# Substitutions in a minibinder against the Fic protein

The binder covered a largely helical surface of the bacterial cell division protein Fic, where charged side chains lay among hydrophobic ones and the flanking loops presented tryptophans.

Target sequence: MTDLFQEPEDATPLAPDEREGLRLTWVTTRADLNAAEQDNIDKGAAWAFRARKPDLMSVEFVLQLHKRMFGDVWSWAGQYRRTERNIGIAPHMIGVQTSQLMGDAAYWLEHQTYEPTELAVRVHHKLVFIHPFPNGNGRHARMMADLVLRRLGEPALSWGGGSLTDINDLRRAYVEALRRADREDYDALIAFSRS

Starting minibinder, 89 residues: MAETYRKLRELAKARHGEESAEIVTAFVAANYEATRIGAPEEILDAYYRLLKEEFRDDPEVSALIDRYHALAKERNRRGGGISARFAPQ

Predicted structure:
Amino acid sequence: MTDLFQEPEDATPLAPDEREGLRLTWVTTRADLNAAEQDNIDKGAAWAFRARKPDLMSVEFVLQLHKRMFGDVWSWAGQYRRTERNIGIAPHMIGVQTSQLMGDAAYWLEHQTYEPTELAVRVHHKLVFIHPFPNGNGRHARMMADLVLRRLGEPALSWGGGSLTDINDLRRAYVEALRRADREDYDALIAFSRS
Amino acid sequence: MAETYRKLRELAKARHGEESAEIVTAFVAANYEATRIGAPEEILDAYYRLLKEEFRDDPEVSALIDRYHALAKERNRRGGGISARFAPQ
């Protein structure tokens, strides 16, 4: 049986103090955690959709969104990780790099530097690359992308949700697309986001 | 929905034992996967009917299943514009 804190293949587990951040004493299995997190994510999305033109490309919003998506479940929601991970940048660089990304993204949004889908996918990719939080980074980054598209009057992306592919194959395709984006080749990630 | 799931699992455990609580847990996991792949509402409804059959002699558990089912349908109908359900990370 999968441990409550066991992550998919190749993911670094949460540190002991991060595991202690679980607020919900009833959560004892992965299914429990998924249920609790999904409800919290839905609340976060509803909050973001009701916000009147939030400054999407601000560090404050990035942190607040994560807190709104995960804060019922995790005490560390909305706070940068302090732990080294097998993915993501060094913890001491997260603040600087996230701030630089938000400044760049604000420019891209204001000046229409990229087509809407590519802009959203680039913001998503950079947030995943930085990996700012102990967990929830993928879901948070995809939400940021959807909010960017919503701001631009575009439909949300499916992020593989239209595919009948096995979940493990779908995850492998996503990870490979992210690796290509690490090399500045966004074609696969854009295609995945639409599938 | 999480609160309804929690109540359902605990009530199933309290009245029908740990094995019944595990059935609820397995059902929620399967429902999450079916939702992720975009299974038609008819298929999801069939899953809920199977779960209700397991607890047909307990009206309170059955009512919680119905409530969870209704919440899930509402979530699915609002699912456009949110893709956070895909890949847990």
């Amino acid at each position: 049986m999968t441990d409550l804190f066991q992550e998919p293949e190749d993911a670094t587990p949460l540190a002991p103090d991060e595991r202690e951040g679980l607020r919900l004493t009833w959560v004892t299995t992965r299914a429990d955690l998924n249920a609790a997190e999904q409800d919290n994510i839905d609340k976060g999305a509803a909050w973001a959709f009701r916000a009147r033109k939030p400054d999407l490309m601000s560090v404050e919003f990035v942190l607040q969104l994560h807190k709104r998506m995960f804060g019922d479940v995790w005490s560390w929601a909305g706070q940068y990780r302090r732990t080294e991970r097998n993915i993501g940048i060094a913890p001491h660089m997260i603040g600087v790099q996230t701030s630089q990304l938000m400044g760049d993204a604000a420019y891209w949004l204001e000046h229409q530097t990229y087509e809407p889908t590519e802009l959203a996918v680039r913001v998503h990719h950079k947030l995943v690359f930085i990996h700012p939080f102990p967990n929830g980074n993928g879901r948070h980054a995809r939400m940021m992308a959807d909010l960017v598209l919503r701001r631009l009057g575009e439909p949300a992306l499916s992020w593989g949700g239209g595919s009948l592919t096995d979940i493990n194959d779908l995850r492998r395709a996503y990870v490979e697309a992210l690796r290509r984006a690490d090399r500045e080749d966004y074609d696969a990630l854009i295609a995945f986001s639409r599938s | 929905m999480a609160e309804t799931y929690r109540k359902l699992r605990e009530l199933a455990k309290a009245r029908h034992g740990e094995e019944s609580a595990e059935i609820v847990t397995a059902f929620v996991a399967a429902n999450y996967e079916a939702t992720r792949i975009g299974a038609p509402e008819e298929i999801l409804d069939a899953y809920y009917r199977l779960l209700k059959e397991e607890f047909r002699d307990d009206p309170e558990v059955s009512a919680l299943i119905d409530r969870y089912h209704a919440l899930a349908k509402e979530r699915n109908r609002r699912g456009g514009g949110i893709s956070a359900r895909f890949a847990p990370q």

All structures and outcomes were computed rather than measured, each effect coming from a comparison of predicted interfaces.

In the starting design, which served as the first lead, A2, Y5, R6 and R9 of binder helix 1 lay against a patch formed by target W26, D32, A35 and D39. Binder R36 in helix 2 touched target I167, and binder R75 in helix 4 formed salt bridges with target D39 and D42. Helix 5 and the tail after it reached target residues including Q38, R142 and W159.

1. R85S, applied to this binder, yielded a looser predicted binder of Fic. The arginine in helix 5 had rested against target Q38, and with serine the binder could not be placed reliably. A short side chain may have lacked the necessary reach.

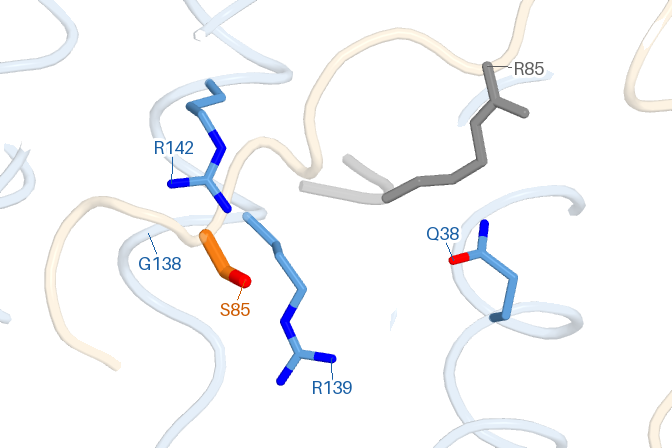
R85S overlaid on the earlier pose near target Q38, R139 and R142, with the old side chain gray, the new one orange and target residues blue. These views use one predicted model apiece and draw its polar contacts as dashes; the discussion ignores those that don't recur across predictions.

2. According to the model, I37L likely diminished binding. This helix 2 isoleucine had only grazed target S163 and L164, yet moving its side-chain branch left the binding mode uncertain. Such light contacts did not explain the loss.

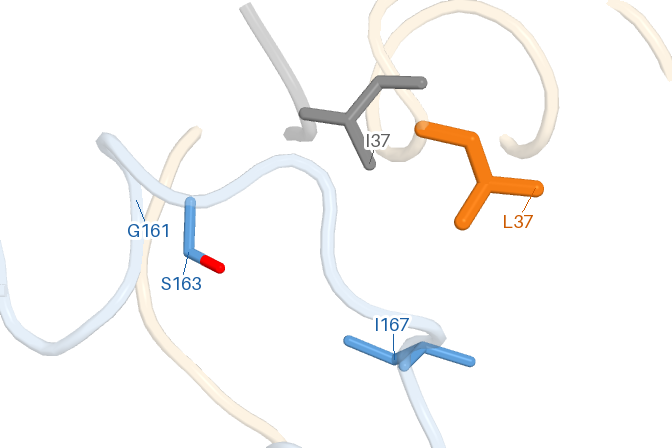
I37L beside target G161, S163 and I167.

3. In predicted binding, A2K was a step backward from the current lead. The helix 1 alanine had sat against target W26 and D39, with a backbone hydrogen bond to D39. Lysine gave no dependable complex, suggesting that a long, charged side chain suited this spot poorly despite the nearby acid.

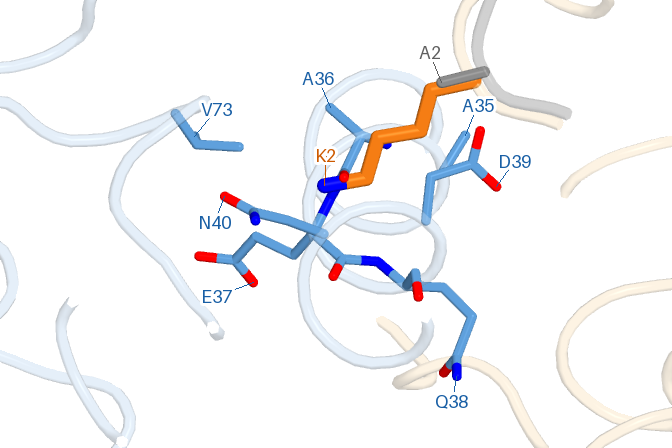
A2K overlaid on the earlier pose, near target A35, A36 and D39.

4. The computed outcome of R85H was a loss of binding. The arginine's contact with target Q38 gave way to an unresolved arrangement. Histidine, shorter and mostly neutral, perhaps replaced neither its reach nor its charge.

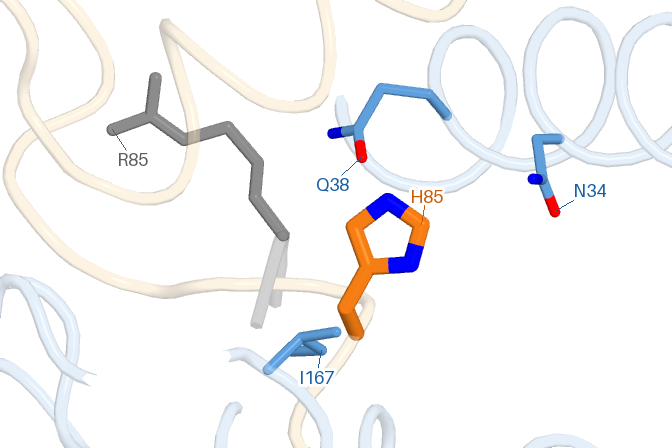
R85H overlaid on the earlier pose, with target N34, Q38 and I167.

5. I82L produced a variant expected to bind more loosely. The helix 5 isoleucine had no consistent target partner, and the leucine variant found no convincing orientation, so the contacts offered no explanation.

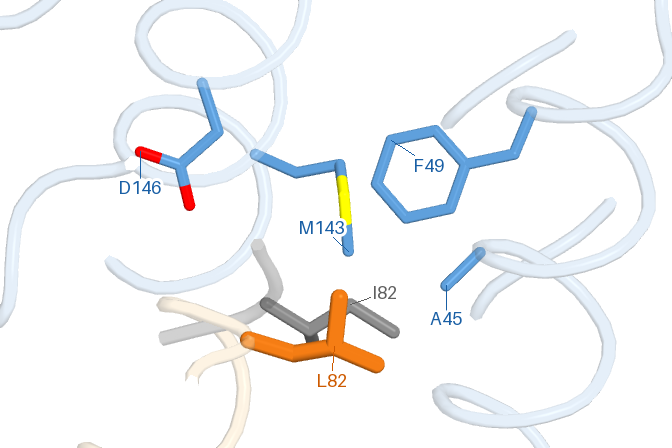
I82L with target A45, F49, M143 and D146.

6. The model indicated that R85L likely weakened binding. Where arginine had leaned on target Q38, leucine left the docking uncertain. With small, aromatic and aliphatic replacements all losing, arginine's length or charge appeared to matter.

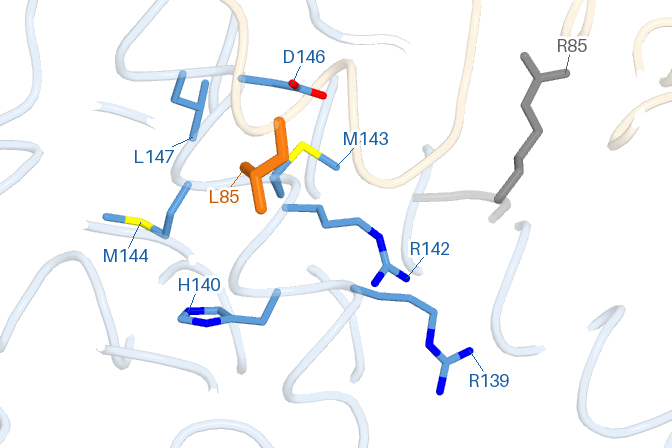
R85L overlaid on the earlier pose, near target R142, M143 and D146.

7. In modelled binding, Q89L was an improvement over the current lead. The terminal glutamine had hydrogen-bonded to target E7, N135 and G138. Leucine instead settled against target R171, Y174 and F192, probably sheltering its nonpolar side chain beside the aromatic rings. Binder P88 gained a backbone hydrogen bond to target R171, while binder F86 lost one to target R142. Q89L was carried forward.

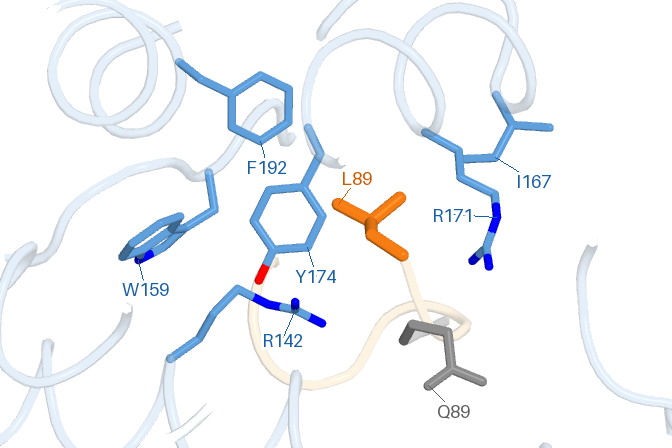
Q89L near target R171, Y174 and F192, with the old binder overlaid on the new pose.

8. The predicted result of F86Y was a gain in binding. The helix 5 phenylalanine had only brushed target Q38, R139 and R142. Tyrosine packed against target R142, M143 and D146 and hydrogen-bonded to D146, so its hydroxyl plausibly anchored the ring. In helix 2, binder E33 met target I167, and binder R36 bonded to the target W159 backbone, although it also approached the like-charged R142. F86Y joined the current lead.

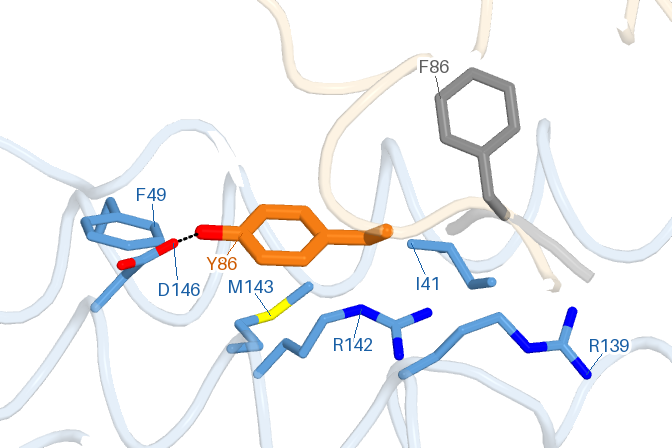
F86Y near target R142, M143 and D146, with the old binder overlaid on the new pose.

9. M1E and R9H, applied together, yielded a far looser predicted binder. The N-terminal methionine had made a backbone hydrogen bond to target D39, while R9 in helix 1 had formed a salt bridge with target D32 and bonded to the W26 backbone. No trustworthy complex emerged. Glutamate may have repelled D39 and histidine may have forfeited the salt bridge, but their effects could not be separated.

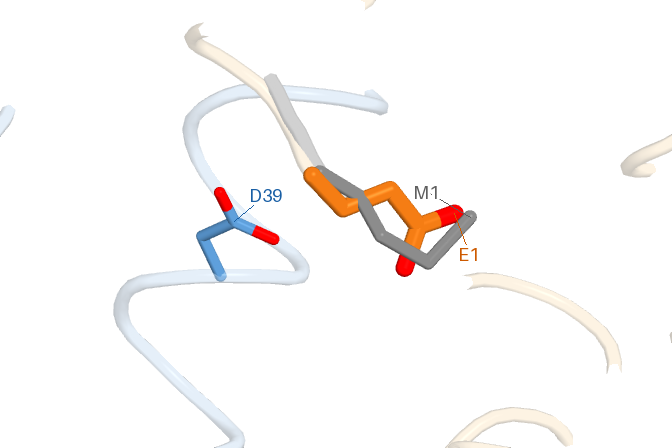
M1E beside target D39.

10. Judging by the model, A87P likely reduced binding. Both residues, just past helix 5, made a backbone hydrogen bond to target R142. Elsewhere, binder R36 moved from target W159 to G162 and S163, binder E33 left target I167, and binder Y32 met target Q38. These exchanges did not clearly account for the loss.

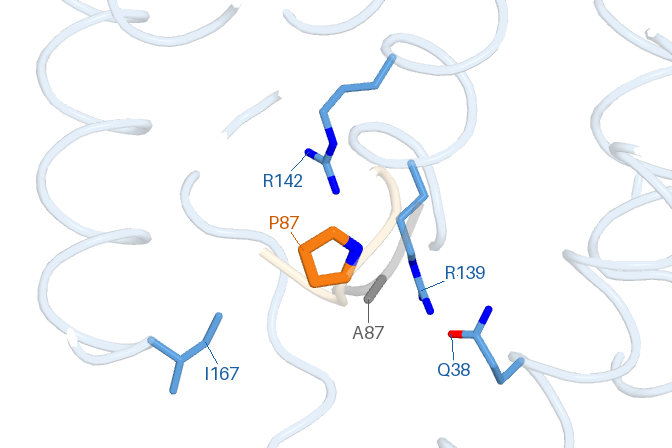
A87P with target Q38, R139, R142 and I167.

11. For predicted binding, Y86L was a step back from the current lead. Leucine still contacted target R142 and M143 and added I41 and R139, but it lost the packing and hydrogen bond with D146. Since phenylalanine had also been inferior, the tyrosine hydroxyl seemed to supply something that hydrophobic bulk could not.

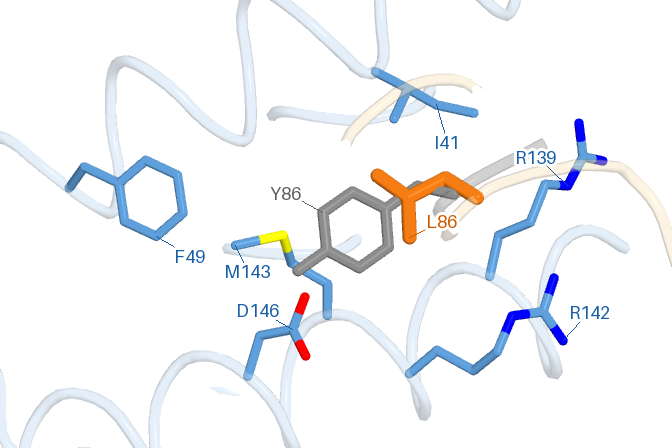
Y86L among target I41, R139, R142, M143 and D146.

12. The outcome of R6V was a computed loss of binding. Both side chains lay against target W26 from helix 1, but arginine can stretch across an indole ring and offer a cation–π interaction, which may have been its advantage. Farther away, binder L89 lost a backbone hydrogen bond to target E9.

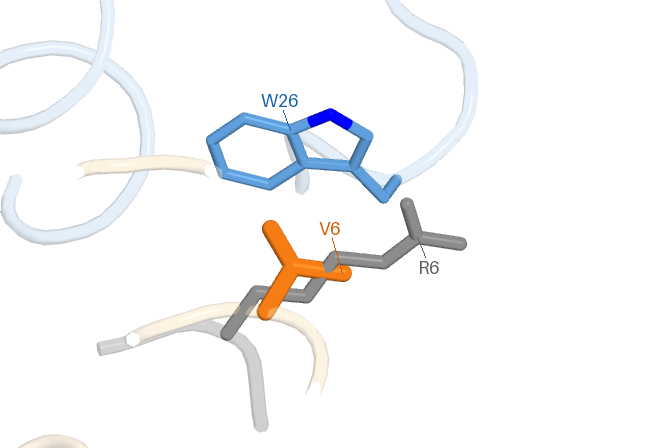
R6V beside target W26.

13. I37P made the design a far looser binder in the prediction. In the current lead, the isoleucine lay against target L164, T165 and I167 and shared a backbone hydrogen bond with L164. Proline touched only target G161, and neighbouring binder R36 lost its contact with I167. Lacking an amide hydrogen, proline may have disrupted the backbone geometry of helix 2, while the earlier leucine result suggested that side-chain shape also mattered.

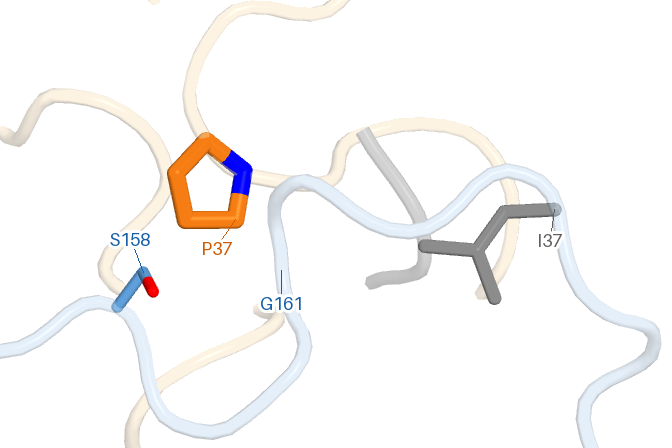
I37P near target S158 and G161, with the old binder overlaid on the new pose.

14. From the model's account, I82K likely diminished binding. Faint contacts with target Q38, D42 and A45 were exchanged for a faint one with S158, and lysine formed no salt bridge. Given that leucine had also lost, isoleucine's shape may have helped seat helix 5, though the contacts were too sparse to establish this.

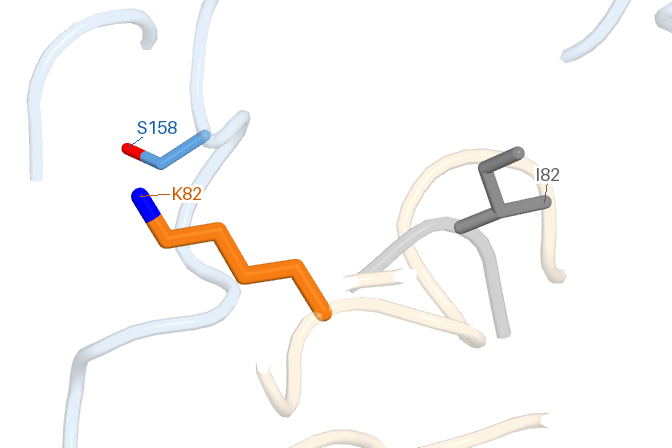
I82K near target S158, with the old binder overlaid on the new pose.

15. In expected binding, R9Y was a large step backward from the current lead. Arginine had engaged target D32 and the W26 backbone, whereas the tyrosine variant could not be positioned with confidence. As in the histidine-containing variant, removing the positive charge opposite D32 was a plausible cause.

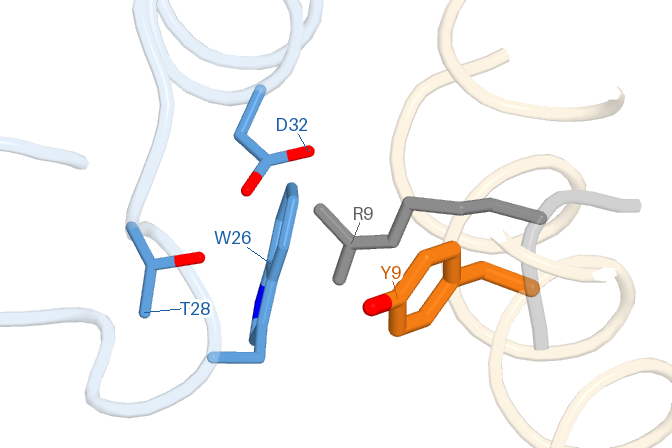
R9Y with target W26, T28 and D32.

16. The joint outcome of A2L and R9K was a predicted gain in binding. Leucine kept alanine's contacts with target W26 and A35 and extended over A36 and D39, although the backbone hydrogen bond to D39 disappeared. Lysine gave up the bond to the target W26 backbone but preserved the D32 salt bridge. Binder Y32 also came to rest on target A35 and Q38. Fuller packing with conserved charge may have helped, but neither substitution was tested alone. Both were carried forward.

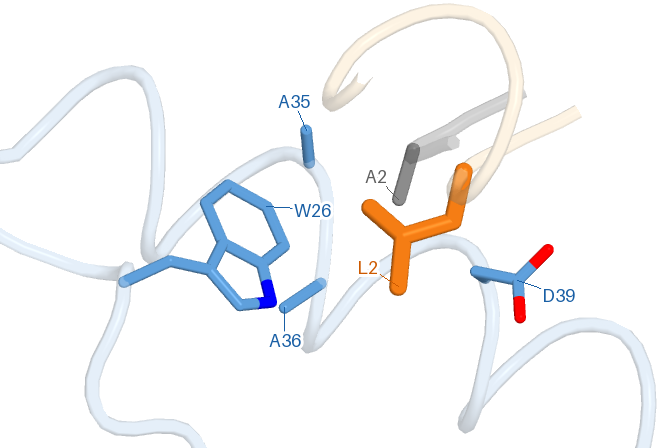
A2L with target W26, A35, A36 and D39.

17. Y5L, applied to the current lead, yielded a looser modelled binder. The helix 1 tyrosine had covered target W26, D32 and A35 and hydrogen-bonded to D32. Leucine retained only the W26 contact, and binder L2 lost touch with target A35. This partly polar patch apparently suited a ring tipped with a hydroxyl, and tyrosine was kept.

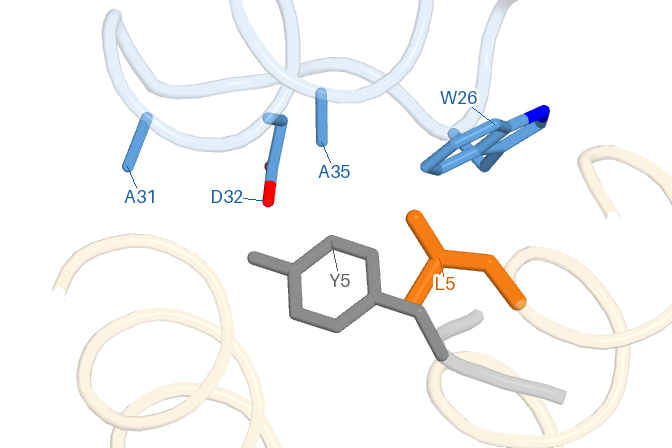
Y5L with target W26, A31, D32 and A35.

The best design overall combined A2L, R9K, F86Y and Q89L. It was predicted to bind far better than the start, with a confidently modelled interface.

Final sequence: MLETYRKLKELAKARHGEESAEIVTAFVAANYEATRIGAPEEILDAYYRLLKEEFRDDPEVSALIDRYHALAKERNRRGGGISARYAPL

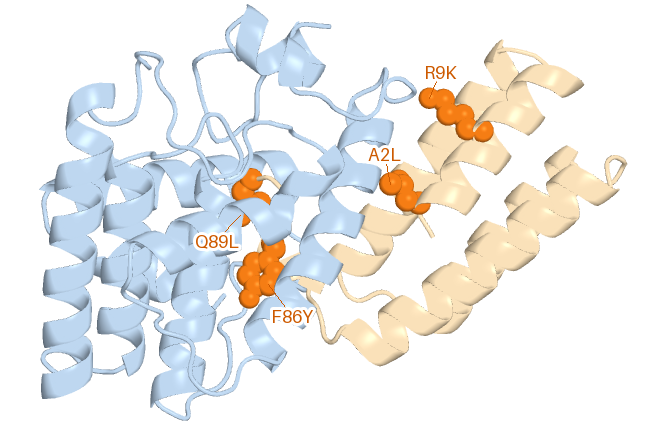
The final complex, with the target pale blue, the binder pale orange and the side chains that differ from the start as orange spheres.

Along binder helix 1, the predictions favored tyrosine at position 5 spanning target W26 and D32, arginine at 6 against W26, and leucine at 2 together with a positive side chain at 9 facing D32. In helix 2, they favored isoleucine at 37 against target L164, with binder R36 bonding to the backbone of the same target loop.

At the C-terminal end, they favored isoleucine at 82 against target D42 and A45, tyrosine at 86 hydrogen-bonded to target D146, and leucine at 89 against target L170, Y174 and F192. Arginine was preferred at 85, where in the final model it formed a salt bridge with D146 and lay along target A156 to W159. The changes to avoid, by these predictions, were proline at 37 or 87, lysine at 2 or 82, leucine in place of the tyrosines at 5 and 86, and loss of the positive side chains at 6, 85 and especially 9.